The target is an LSM domain-containing protein from Streptosporangiaceae, or possibly one domain of it, and the binder is an antibody Fv.

Target sequence: MADVDVWMYELSSVEGKQQRVTVHLHGGQSLKGAVVQLDRTRNTVVLDEYAHGSASTRHASPVHTILLTAIQAVTIHQEE

Starting design: VH: EVQLVQSGAEVKKPGASVKVSCKASGYRFTLYTRYWVRQAPGQGLEWIGEIFALLDDTNFNEKFKSRATLTVDTSTSTAYLELSSLRSEDTAVYYCARGSGMAYWGQGTLVTVSS VL: DIQMTQSPSSLSASVGDRVTITCKASQNITFFLAWFQQKPGKAPKGLIRSADILESGVPSRFSGSGSGTDFTLTISSLQPEDFATYYCQQSDSLPLTFGQGTKVEIK

Structure prediction before any mutation:
Amino acid sequence: MADVDVWMYELSSVEGKQQRVTVHLHGGQSLKGAVVQLDRTRNTVVLDEYAHGSASTRHASPVHTILLTAIQAVTIHQEE
Amino acid sequence: EVQLVQSGAEVKKPGASVKVSCKASGYRFTLYTRYWVRQAPGQGLEWIGEIFALLDDTNFNEKFKSRATLTVDTSTSTAYLELSSLRSEDTAVYYCARGSGMAYWGQGTLVTVSS
Amino acid sequence: DIQMTQSPSSLSASVGDRVTITCKASQNITFFLAWFQQKPGKAPKGLIRSADILESGVPSRFSGSGSGTDFTLTISSLQPEDFATYYCQQSDSLPLTFGQGTKVEIK
């Protein structure tokens, strides 16, 4: 099981940026988006699936609140 | 562009209340924690508390918990700090800041408490 | 509550100098440490998150290091715009707490 602190550190480098990640959950599901906010108190991360767009698309964009303890792996995609 | 615009300076008497607003633009308001921090003249920074509208969650510094109220109005993208039972030592600049490690700050609101 | 103690409280330096500011936590906070810069009459500005990660748009002359209880902010070659007060802040546990600040002044 990955240490929650490892995910906090790795994701903090892209927090609040437009860089995209894929979060691989236990059980095989994957969630994609930009890292919106890490929450140390709750040990969660919020992903915004279409965050590379703009504020004008935010109402349509799915967001995911993920417990860091549910994360099996993280892919941080290269910027173009 | 991310902006946090706070209400104007206030002068209050001891025992009164003050309500400071923090209007957000340029981002999805509910997705980020709003922090409130104050700074007395010539002093350092003191965390008052935080509100996270997405999860309907608030946390307070125990020092302020009995006197502070944090609310949001999502229709106007505005957060509020209300501080009651004011004393002279509450004289400070009150800041709001947005999550992602308090990366974005409002311009500050001076609250002066004097008799 | 976790106390954050900065050293020194103030320092005088010249443009081009290497400046080092330290921050000590009263208990282990791993890497949950941020640095902020504040100029007179202005709101603080984030410099570093997670002990050593530069915020966007922050010049590369700023760097952070440390983990556990002892942390350092370094300015490799001080510029005129760097004269300010610097604060460390822990985010490991509530209440969030700041160091008392370090004022960097013109020599």

All structures and binding changes here come from computation, with nothing measured in the lab. Numbering runs sequentially along each chain. H: and L: mark the binder's heavy and light chains, and residues without a prefix belong to the target.

The starting design spans two neighboring surfaces. The light chain lies along a helix carrying D5, M8, Y9, S12 and S13, and forms salt bridges to the loop residues E15 and R40. The heavy chain covers strand residues including V36, Q37 and V46, with salt bridges to R42 and D48. Each step makes one mutation in the running best, which at first is this design.

## Step 1: L:I53V

The L:I53V variant is predicted to bind far less strongly than the running best. In CDR-L2, L:I53 rests against Y9, S12 and S13 on the target helix. Valine keeps the branched shape and is only one carbon smaller, yet the model finds no reliable placement for the complex. The fit here may be exacting, but there are no trustworthy new contacts to confirm that. Isoleucine stays.

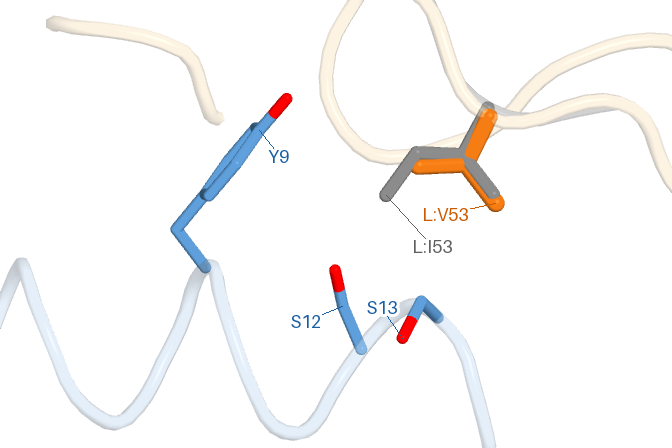
L:I53V beside Y9, S12 and S13, with the old side chain in gray, the new one in orange and target residues in blue. Here and below, any dashes link polar atoms that lie close in one sampled model; some don't hold up in repeat predictions, and the text doesn't count them.

## Step 2: L:I53G

It seems from the model that L:I53G also binds much more weakly than the running best. Glycine removes the side chain that touches the helix and makes the loop more flexible. Again the binding arrangement is uncertain, so we can only infer that both smaller residues leave too little surface against the helix. The mutation is dropped.

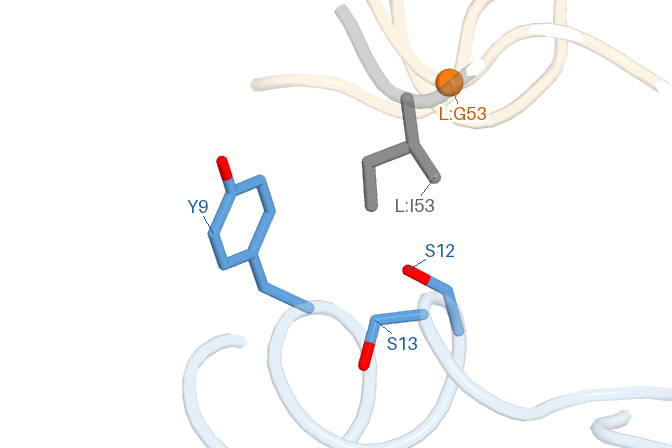
L:I53G with target residues Y9, S12 and S13.

## Step 3: H:Y32L

When you put H:Y32L into the binder, predicted affinity rises. Both the old tyrosine and the new leucine in CDR-H1 lean on V36, while the neighboring H:L31 loses its contacts with V36 and V63. A compact aliphatic side chain may suit this nonpolar strand residue better than a bulky phenol, although the contacts alone do not explain the gain. This variant becomes the running best.

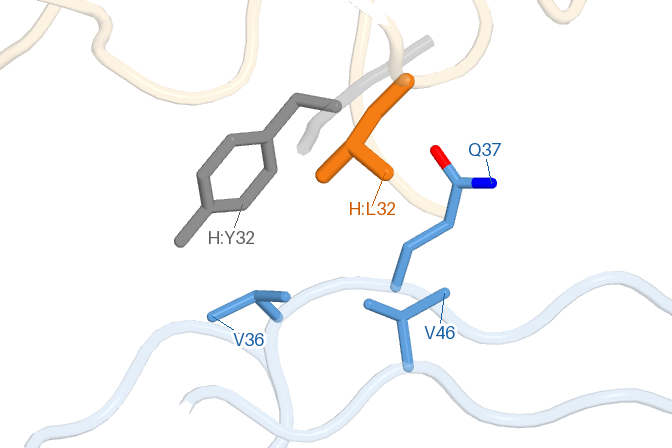
H:Y32L near V36, Q37 and V46.

## Step 4: H:R28Y

For H:R28Y, the predicted call is little change in binding. The CDR-H1 arginine makes a salt bridge with D48, touches Y50 and hydrogen bonds to the backbone of R58. Tyrosine gives these up and lies against V36 and D48. The new packing may roughly offset the lost polar contacts in this design. With no clear gain, arginine stays.

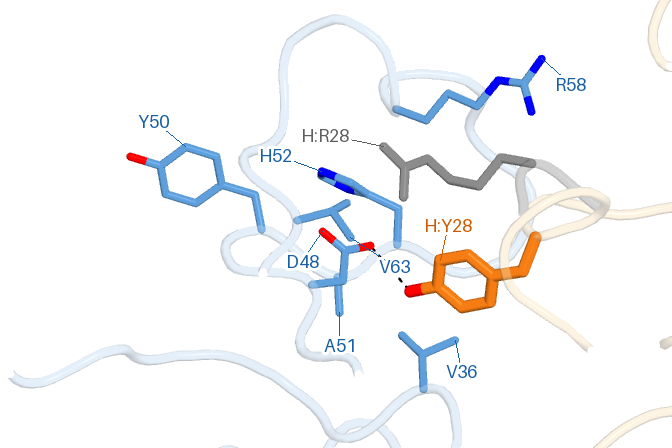
H:R28Y among target residues including V36, D48, Y50 and R58.

## Step 5: L:S50T

With L:S50T, binding holds about steady, per the model. The CDR-L2 serine touches Y9 and hydrogen bonds to S12. Threonine keeps that bond and shifts its packing from Y9 to S12, while L:R49 gains a hydrogen bond to S12. The shared hydroxyl probably makes the two residues nearly interchangeable. The running best keeps serine.

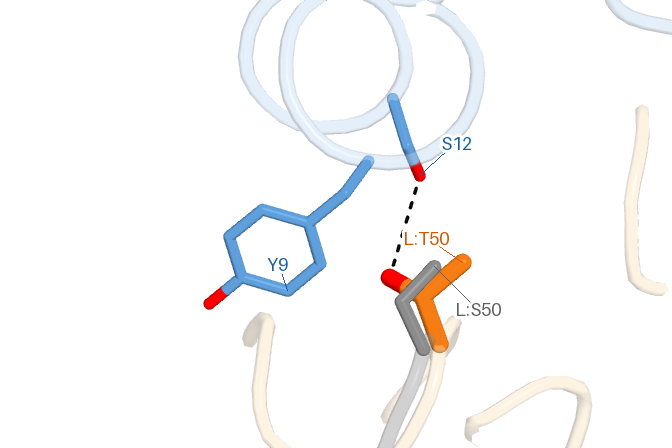
L:S50T next to Y9 and S12.

## Step 6: H:G101S

Checked in silico, H:G101S looks like an upgrade. Neither glycine nor serine at this CDR-H3 position makes a lasting contact with the target, but the adjacent H:S100 now settles against L38. Serine allows fewer backbone conformations than glycine, so it may help by steadying the loop and positioning its neighbor. The mutation is carried forward with H:Y32L.

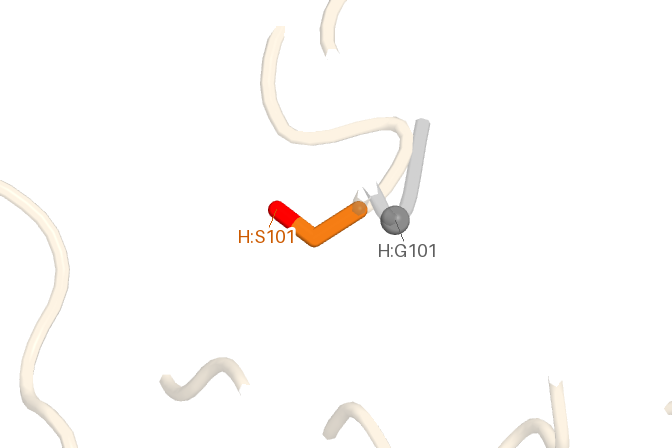
H:G101S, with no target residue near enough to be drawn.

## Step 7: L:F32Y

The L:F32Y variant is predicted to bind more strongly than the running best. The CDR-L1 phenylalanine sits against D5, M8 and R40. Tyrosine keeps all three contacts and adds a hydrogen bond to D5, although H:T33 loses one to Q37. The likely benefit is that the ring preserves the fit while its new hydroxyl reaches an acidic partner. L:F32Y joins the running best.

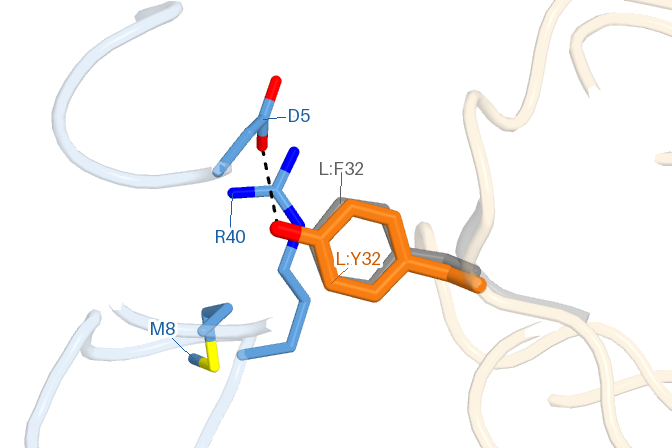
L:F32Y with D5, M8 and R40.

## Step 8: L:D92Y

The L:D92Y variant seems, by prediction, to bind less strongly than the running best. In CDR-L3, the aspartate forms a salt bridge with R40. Tyrosine still touches R40, and L:R49 gains contact with S12, but the charge pairing is gone. A neutral ring appears to be a poorer partner for this arginine than a carboxylate. Aspartate is retained.

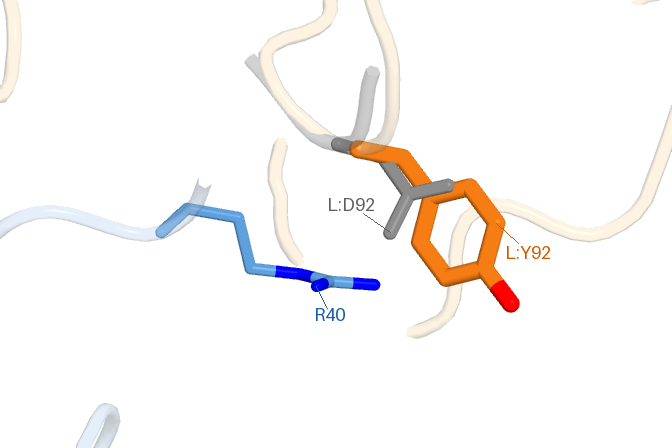
L:D92Y beside R40.

## Step 9: H:L54E

Put H:L54E into the binder and computed affinity falls. The CDR-H2 leucine rests on V46, whereas glutamate finds no stable contact. H:L31 regains its contact with V63, which is evidently not enough. A charged group is costly to pull out of water, and valine offers it no polar partner, which probably explains the loss. Leucine stays.

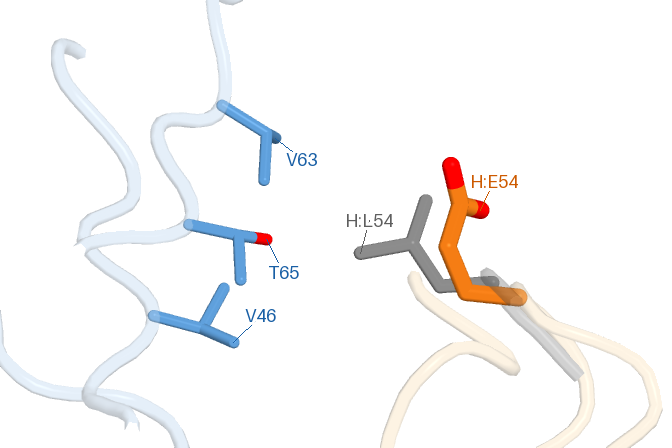
H:L54E near V46, V63 and T65.

## Step 10: H:S100K

For H:S100K, the predicted call is a large reduction in binding. The CDR-H3 serine hydrogen bonds to E15 through both backbone and side chain, and touches L38. Lysine only lies against E15, forming no salt bridge despite the opposite charges. CDR-H1 contacts shift too: H:L32 leaves V36, H:L31 touches V36 and V63, and H:T33 regains its bond to Q37. The long side chain probably cannot reproduce the close polar fit of serine, and it is not kept.

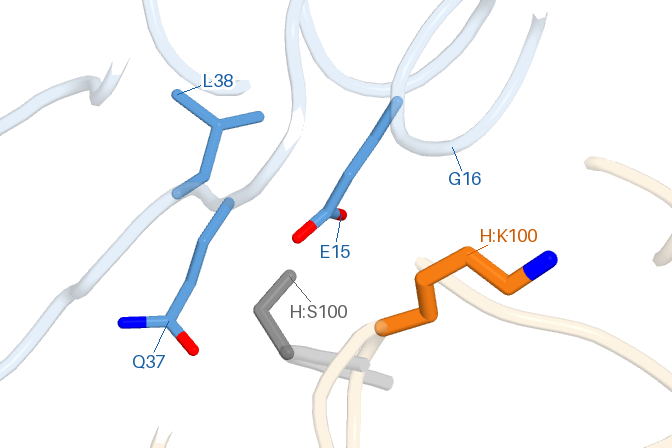
H:S100K with E15, G16, Q37 and L38.

## Step 11: L:I53F

With L:I53F, binding drops, per the model. Isoleucine at this stage touches Y9 and S13, and phenylalanine reaches S12 as well. The heavy chain gains contacts with Q37 and R42, but L:S50 loses Y9 and L:R49 comes close to the like-charged K17. The ring may displace its neighbors. Since smaller and larger replacements both do worse, the site seems to favor the particular size and shape of isoleucine, which remains.

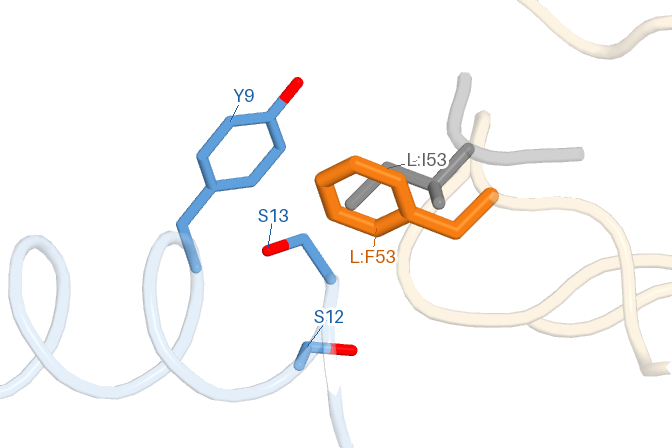
L:I53F against Y9, S12 and S13.

## Step 12: L:R49Y

In silico, L:R49Y looks like a major downgrade. This framework arginine hydrogen bonds to the backbones of S12 and E15, where the helix gives way to a loop. Tyrosine keeps the bond to S12 and rests against that residue, but loses E15. The long reach and multiple donors of arginine probably let it span both, and its charge may suit the acidic E15. Arginine is retained.

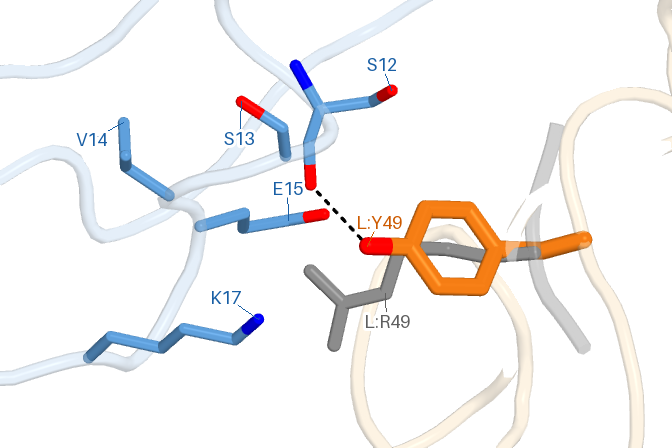
L:R49Y alongside S12, S13, V14, E15 and K17.

## Step 13: L:Y32L

The L:Y32L variant is expected to bind far less strongly than the running best. Leucine keeps only the R40 contact, losing both the hydrogen bond to D5 and the packing against D5 and M8. L:R49 gains a contact with S12. Together with step 7, this suggests that an aromatic ring is needed to span the site and that the hydroxyl adds a further benefit. Tyrosine stays.

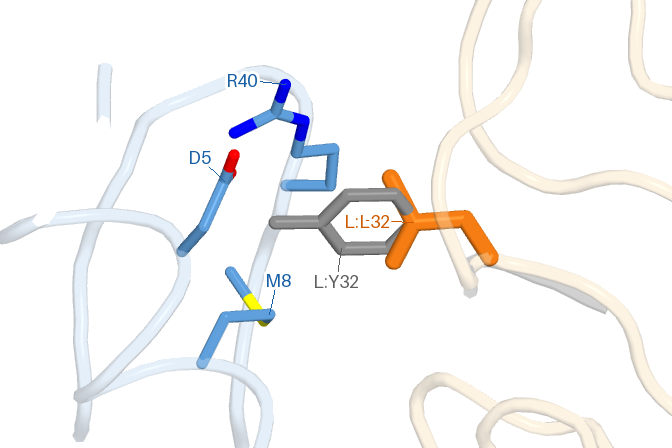
L:Y32L with D5, M8 and R40.

## Step 14: L:D52L

It seems from the model that L:D52L binds much more weakly than the running best. The CDR-L2 aspartate both touches Y9 and hydrogen bonds to it, while leucine only grazes it. New hydrogen bonds elsewhere, to Q37, L38 and S12, do not make up the difference. This side of Y9 appears to call for a hydrogen bond acceptor, so aspartate is kept.

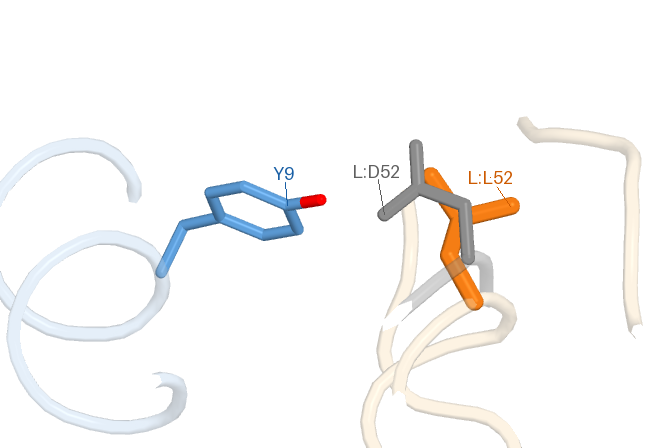
L:D52L beside Y9.

## Step 15: H:R28Y

When you put H:R28Y into the current binder, predicted affinity falls. Arginine here pairs with D48 and hydrogen bonds to the backbones of R58 and S61. Tyrosine instead touches V36 and D48 and hydrogen bonds to D48. Small gains appear at V63, Q37 and M1, but H:S100 loses its L38 contact and its backbone bond to E15.

The same mutation is about neutral in step 4, before H:G101S and L:F32Y. It may cost more now because it disturbs the H:S100 contacts of the improved design. Arginine stays.

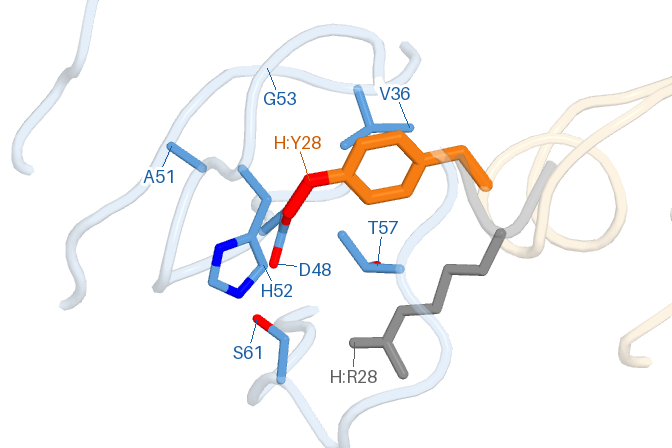
H:R28Y among target residues including V36, D48 and S61.

## The resulting design

The overall best is H:Y32L + H:G101S + L:F32Y. It is predicted to bind far better than the starting design, with a confidently modelled interface.

Final design: VH: EVQLVQSGAEVKKPGASVKVSCKASGYRFTLLTRYWVRQAPGQGLEWIGEIFALLDDTNFNEKFKSRATLTVDTSTSTAYLELSSLRSEDTAVYYCARGSSMAYWGQGTLVTVSS VL: DIQMTQSPSSLSASVGDRVTITCKASQNITFYLAWFQQKPGKAPKGLIRSADILESGVPSRFSGSGSGTDFTLTISSLQPEDFATYYCQQSDSLPLTFGQGTKVEIK

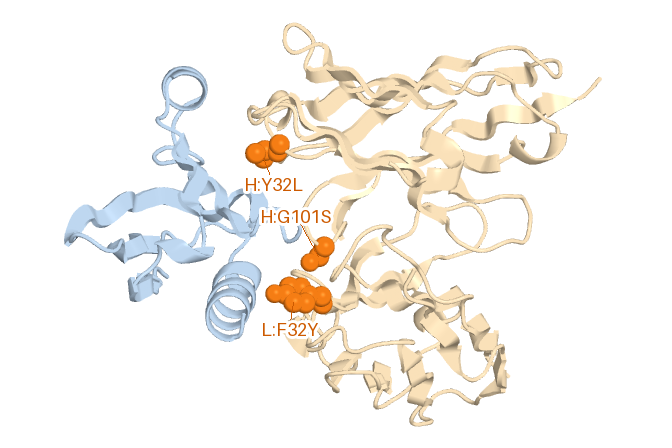
The whole final complex, with the target in pale blue, the binder in pale orange and the side chains that differ from the start as orange spheres.

## What this target wants

Along the target helix, the predictions favor a precise fit: tyrosine at L:32 to cover M8 and bond to D5, aspartate at L:52 for Y9, and isoleucine at L:53. Serine or threonine at L:50 can bond to S12. Around E15, they favor arginine at L:49 and a small polar serine at H:100, apparently supported by serine at H:101.

On the strands, they favor leucines at H:32 and H:54 against V36 and V46. Charged target residues are best met by the existing salt bridges, L:D92 with R40 and H:R28 with D48. H:D57 likewise pairs with R42, though no step tests it.

The predictions argue against resizing L:I53, removing the ring at L:32, placing an acid against V46 or putting lysine at H:100. They also discourage trading the charged side chains at H:28, L:49, L:52 and L:92 for neutral bulk.